Engineer: The target is a DUF2726 domain-containing protein from Serratia: MSARLQAQGDAWQRKPFMTDSERQFLRAFEVHALPLGFRVCPQVRLCDIVTVSARYKPGSREYNALFRQISQWHCDFVLVRHDDFTVLAVIELDDLSHHRPDRRRRDAIFDDVLKTAGIPCWRVCRPNEFLATAPAWLQELGV
The starting design is this minibinder: QRMKEIRKERFLALAMEHLGLSREEAERIYDEVIPKQGYAGKKNFTRQDYANILPNLFQAVIEYLRRRAERRRRRRRRR

Predicted structure:
């Protein structure tokens, strides 16, 4: 994108950070998570928590292809321990309104990346049911 | 191991009381996850070991509940 377009001074505008359902989920989940010593980090890139295996040389074709795959996608939320920021799980809000075929292929690759990296992914289809159980999940996880 | 069985029973109780699973469903999930995480033959199953597997147990519970709900919707539509 050319510097000429940006110099016009009208190239950028504000957008909402989160959907209403994402914001509602985060607020409700944090009520339980924060007091128990967890943090909930929204909009984390997959490449912020996963890296290409050391068996591939940085700058190689193989490395670049793998990195491109993980550099474009965000986790809805990442659950970490406050004390050391250990990643415990990815949380994906997967409501039933999501029907796009490329989204399904992306989800399969996304899930495989996390599985290979050993990071659990909690795909939450019914956020209110999940949130009703959250005190029990989090208390057990904190012990 | 006594501690291994105590921790299994703790998960089963959590699943039955709070997660909407029968004992049989919860036990199946537990017995599938533990070997995949490399703990099947571990002699000293510590509190940290349990804490390390809990996120994977919860992933398996979430996936199981999703599949169960889908099966129940499919049966309703056939009626």
């Amino acid at each position: 994108m050319s510097a000429r377009l940006q110099a016009q001074g009208d190239a950028w505008q504000r957008k909402p950070f989160m959907t209403d359902s994402e914001r509602q989920f985060l607020r409700a989940f944090e009520v339980h998570a924060l007091p128990l010593g967890f943090r909930v980090c929204p909009q984390v890139r997959l490449c912020d928590i996963v890296t290409v295996s050391a068996r591939y040389k940085p700058g190689s074709r193989e490395y670049n292809a793998l990195f491109r795959q993980i550099s474009q996608w965000h986790c809805d939320f990442v659950l970490v321990r406050h004390d050391d920021f250990t990643v415990l799980a990815v949380i994906e809000l997967d409501d039933l309104s999501h029907h796009r075929p490329d989204r399904r292929r992306r989800d399969a690759i996304f899930d495989d990346v996390l599985k290979t990296a050993g990071i659990p992914c909690w795909r939450v289809c019914r956020p209110n049911e999940f949130l009703a159980t959250a005190p029990a999940w989090l208390q057990e996880l904190g012990v | 191991q006594r501690m291994k069985e105590i921790r299994k029973e703790r998960f089963l109780a959590l699943a039955m009381e709070h997660l909407g699973l029968s004992r049989e469903e919860a036990e199946r999930i537990y017995d599938e996850v533990i070997p995949k995480q490399g703990y099947a033959g571990k002699k000293n199953f510590t509190r940290q070991d349990y804490a390390n597997i809990l996120p994977n147990l919860f992933q398996a519970v979430i996936e199981y509940l999703r599949r169960r709900a889908e099966r129940r919707r499919r049966r309703r539509r056939r009626r």
How does it sit?

Analyst: Binder helix 3 lies across the target's P120, W122, F130, W137 and L141, while helix 1 meets T133, A136, W137 and E140. Any residue mentioned with a number above 79 is the target's. All structures and binding changes here are computed, not measured in a lab.

Engineer: Take T46S, R47K and I62L. Loop residue T46 has no steady contact; in helix 3, R47 touches V143, and I62 meets W122, F130 and W137. Would this variant hold more firmly?

Analyst: No, far less firmly in the prediction, with no reliable placement. Those aromatic rings may need isoleucine's shape, but the edits can't be separated.

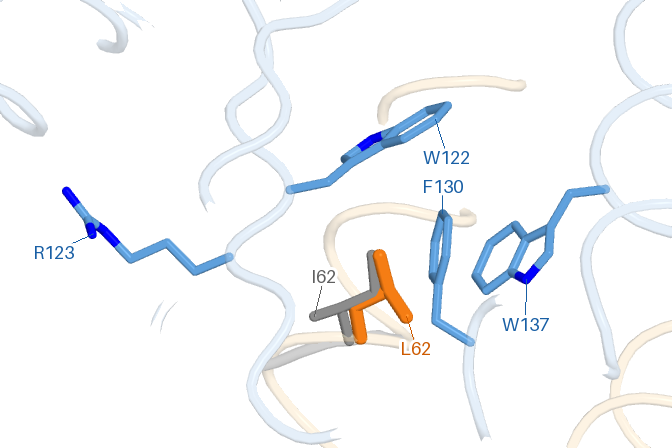
I62L on the earlier pose near W122, F130 and W137, with the old side chain gray, the new orange and target residues blue. Each close-up shows one of several predicted models, with close polar atoms joined by dashes; the text goes by what most predictions agree on, which may be fewer bonds.

Engineer: In helix 1, L14 rests against A136 and E140. Is L14G stronger, weaker or unchanged?

Analyst: Much weaker, as predicted, and its position becomes uncertain. Glycine removes the side chain and probably loosens the helix.

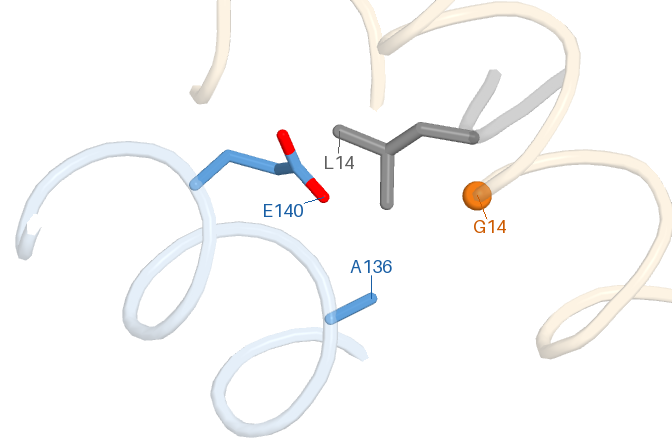
L14G beside A136 and E140.

Engineer: F58 contacts W122 and W137, I62 sits among the aromatics, and R66 touches C125. Do F58W, I62A and R66D leave binding intact?

Analyst: No, predicted binding suffers badly, with no trustworthy pose. Alanine may leave a hollow, though the larger ring or reversed charge could also matter.

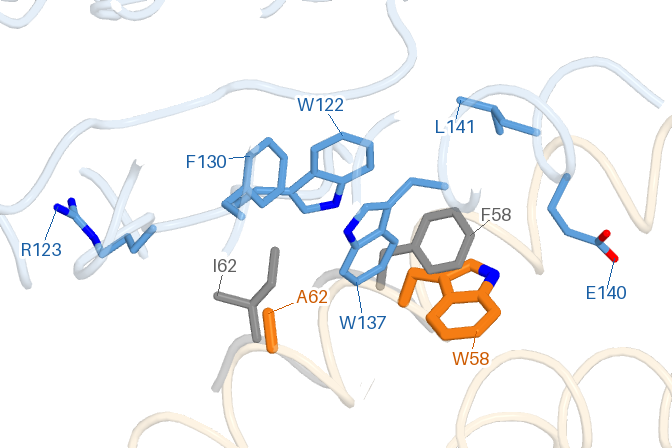
F58W and I62A on the earlier pose near W122, F130 and W137.

Engineer: How do A51G, N56Q and R66A fare? In helix 3, A51 grazes R81 and L141, N56 grazes P120, and R66 meets C125.

Analyst: Far worse in the model, which can't place the binder with confidence. Such modest contacts hardly explain that; glycine might destabilize the helix.

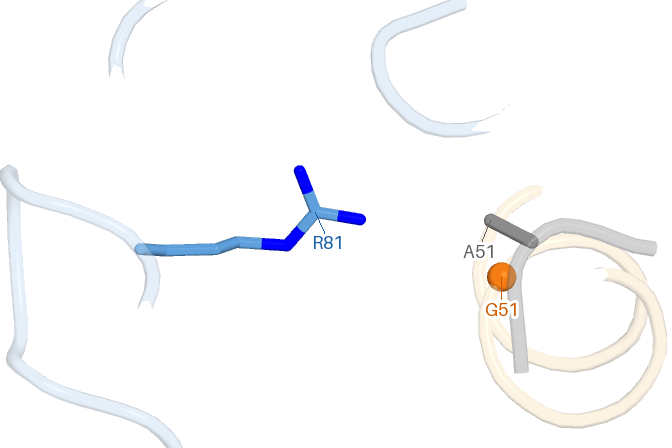
A51G on the earlier pose near R81.

Engineer: Would L14R, L19V and A69L tighten the hold? L14 meets A136 and E140, L19 in helix 1 meets T133 and W137, and A69 in helix 3 has no steady partner.

Analyst: No, the predicted hold is much looser. R14 forms a salt bridge with E140 but leaves A136. V19 only brushes W137, and L69 brushes L96, C125 and R126. The bridge seemingly can't repay the lost nonpolar contact.

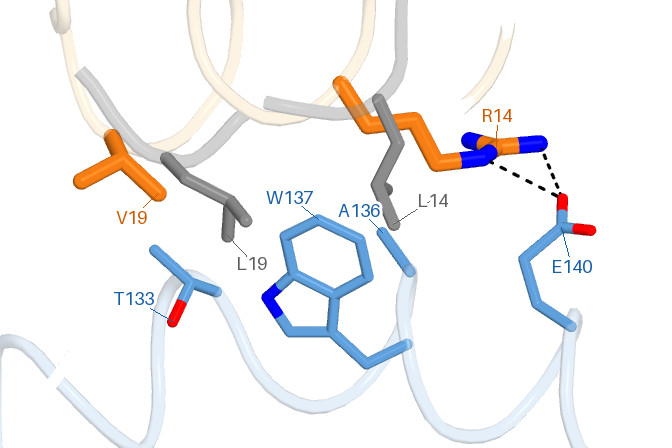
L14R and L19V near T133, A136, W137 and E140.

Engineer: N56 skims P120, F58 touches W122 and W137, and A69 is free. Which bin for N56W, F58K and A69R?

Analyst: Stronger, by prediction, so this becomes the running best. W56 covers G118, I119 and P120. K58 lies against W122, F130 and W137, where lysine's hydrocarbon stretch plausibly suits the rings. R69 bridges to E129 and touches the like-charged R126. Binder F11 and L14 also gain W137. No single edit can claim the credit.

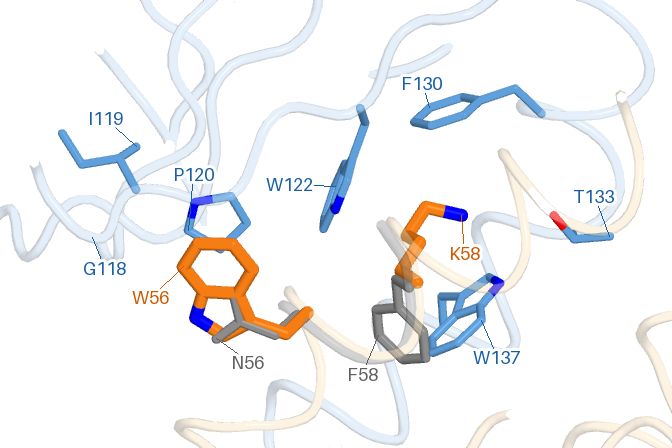
F58K and N56W near G118, I119, P120, W122, F130 and W137.

Engineer: From there, do A51S, K58L and R69K preserve binding? A51 grazes R81 and L141, K58 meets the aromatics, and R69 pairs with E129.

Analyst: Yes, predicted binding is essentially untouched, and the running best stays. S51 grazes only R81, L58 keeps W122 and W137, and K69 keeps the bridge. Binder F11, L19 and V61 lose W137. Apparently position 58 can do without a charge.

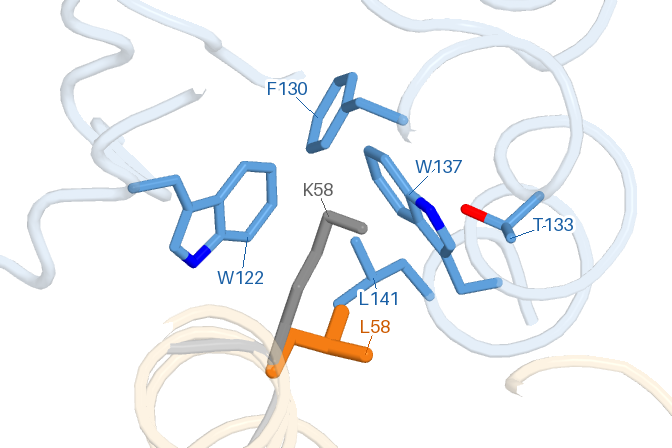
K58L near W122, F130 and W137.

Engineer: How do H18K, K58R and R69E compare? H18 in helix 1 touches A136, K58 the rings, and R69 both R126 and E129.

Analyst: They are predicted to fare far worse. K18 keeps A136, R58 adds hydrogen bonds to T133 and the F130 backbone, and E69 bridges to R126 instead of E129. However, binder L14 and Y50 lose E140, which may outweigh the new polar bonds.

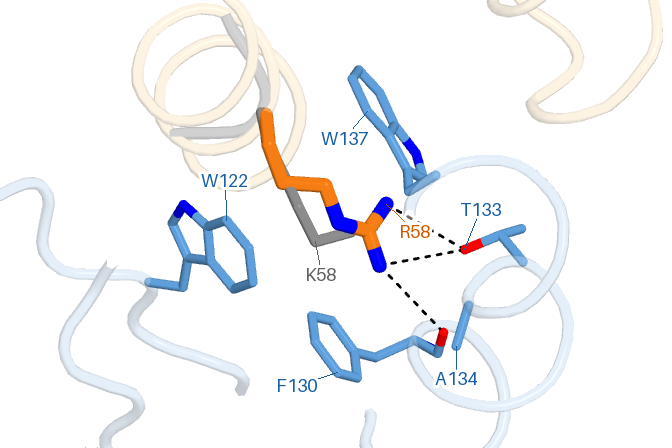
K58R near W122, F130, T133 and W137.

Engineer: P55 in helix 3 nestles against P120 and L141, its backbone hydrogen-bonded to W122. Would P55W grip harder?

Analyst: No, the computed grip is far weaker, and no dependable pose emerges. Tryptophan is probably too bulky this close to the target's strand.

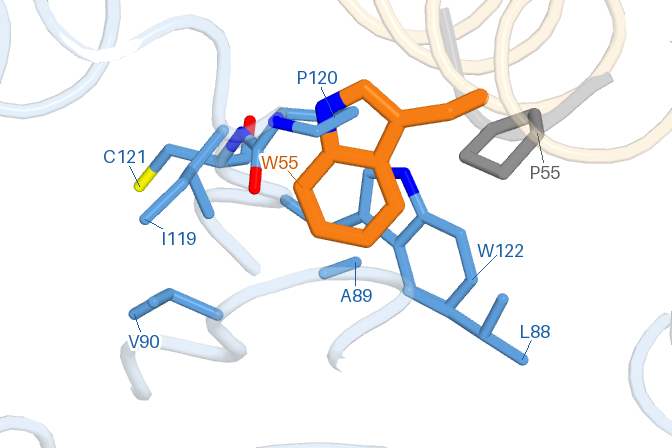
P55W on the earlier pose near L88, P120 and W122.

Engineer: Sort L54V, K58S and I62V. L54 in helix 3 contacts E140 and L141, K58 the aromatics, and I62 now W122 and F130.

Analyst: Much weaker in the prediction, with the placement unresolved. Each edit shortens a side chain, likely underfilling the hydrophobic center.

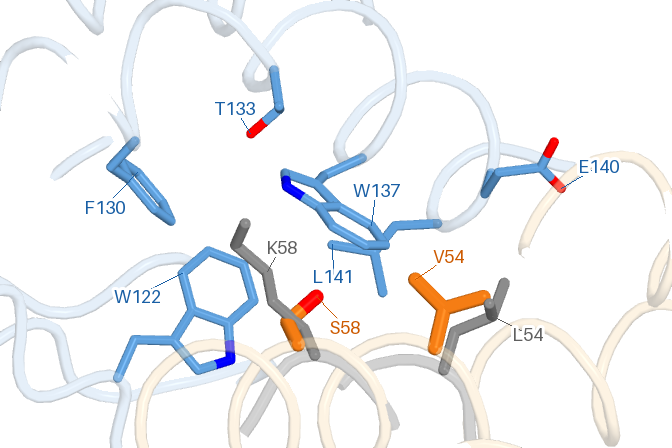
K58S and L54V near W122, W137, E140 and L141.

Engineer: Does binding survive R10N, W56N and R73Y? R10 in helix 1 bridges to E140, W56 covers G118 through P120, and R73 in helix 3 sits near the like-charged R126.

Analyst: No, it is predicted to be severely impaired, without a credible pose. Giving up both the bridge and the tryptophan's cover may outweigh any relief from repulsion.

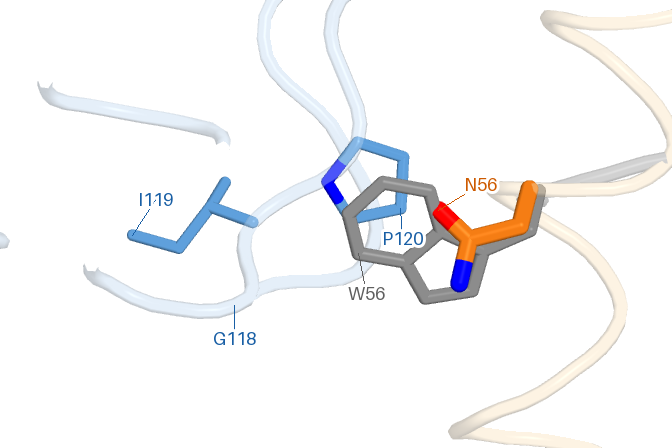
W56N on the earlier pose near G118, I119 and P120.

Engineer: How do F11A, P55L and R69A do? F11 in helix 1 touches W137, P55 meets P120 and L141, and R69 pairs with E129.

Analyst: Far worse, as modelled, and the pose shifts. A11 loses contact and A69 merely brushes L96. L55 keeps its backbone bond and reaches L88, but leaves P120. Binder L19 comes off T133 and W137, suggesting that helix 1 is displaced.

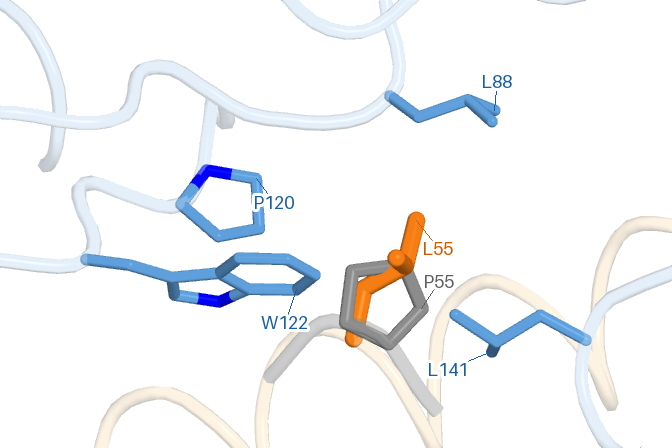
P55L near L88, P120, W122 and L141.

Engineer: Would P55M, L57V and K58W bind more firmly? P55 sits by P120 and L141, L57 skims W137, and K58 meets the rings.

Analyst: No, much less firmly by prediction. M55 adds L88, W58 adds T133, and V57 loses contact. Binder R7 gains a bridge to E140, but L14 loses E140, H18 loses A136 and L19 loses W137. Extra bulk on helix 3 may pry helix 1 away.

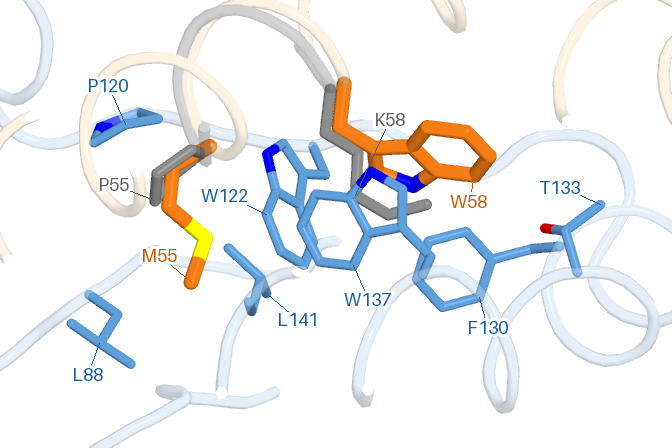
P55M and K58W near L88, P120, W122, T133 and W137.

Engineer: L14 now touches A136, W137 and E140. Which bin for L14F?

Analyst: Stronger in the prediction, making it the running best. F14 has the same partners, so its broader ring probably fills the space against the target's helix more fully.

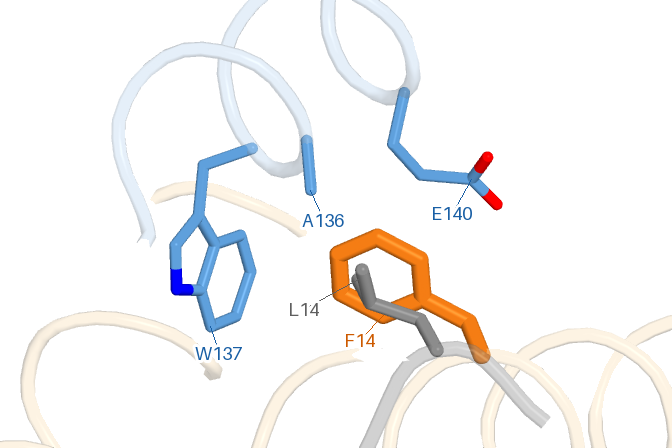
L14F near A136, W137 and E140.

Engineer: Q59 in helix 3 touches C121 and hydrogen-bonds to its backbone. Does Q59M leave binding intact?

Analyst: No, predicted binding drops sharply and the pose becomes unreliable. Methionine is similar in size but lacks the amide, so that hydrogen bond likely matters.

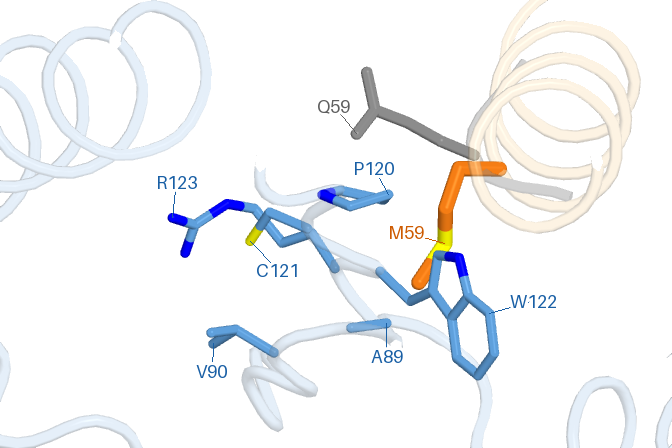
Q59M on the earlier pose near P120, C121 and W122.

Engineer: R10 forms a salt bridge with E140. How does R10Y fare?

Analyst: Far worse, in the model. Y10 finds no steady partner, although binder R66 regains C125. Neutral tyrosine presumably can't replace the charge pair.

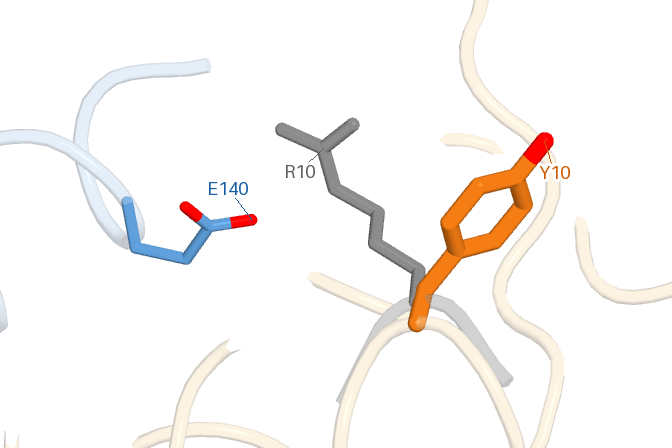
R10Y near E140.

Engineer: Which design is best overall?

Analyst: The one carrying L14F, N56W, F58K and A69R, which has a confidently modelled interface and is predicted to bind better than the start: QRMKEIRKERFLAFAMEHLGLSREEAERIYDEVIPKQGYAGKKNFTRQDYANILPWLKQAVIEYLRRRRERRRRRRRRR

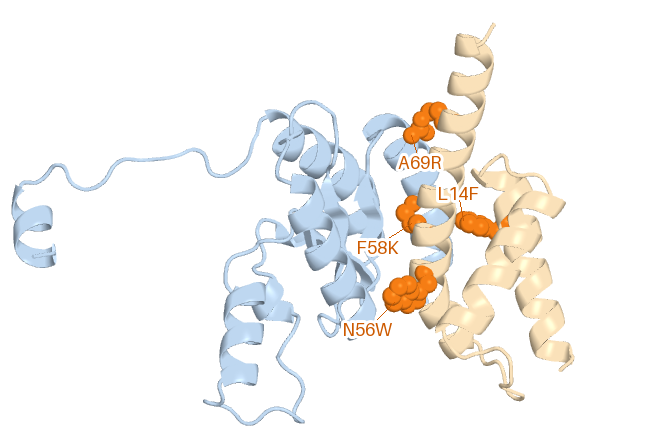
The final complex, target pale blue and binder pale orange, with side chains that differ from the start as orange spheres.

Engineer: What does this target want from a binder?

Analyst: The predictions favor close nonpolar cover of its W122, F130, W137 and L141. On the binder, single edits support phenylalanine at 14, compact proline at 55, glutamine at 59 for the C121 backbone, and arginine at 10 for E140.

Combined edits suggest, less certainly, tryptophan at 56, lysine or leucine at 58, a positive charge at 69 for E129, and keeping F11, L19, L54 and I62. The predictions argue against shrinking those hydrophobic side chains, putting glycine in the helices, crowding 55 or 58, or gaining polar bonds at the expense of helix 1's seat on the target.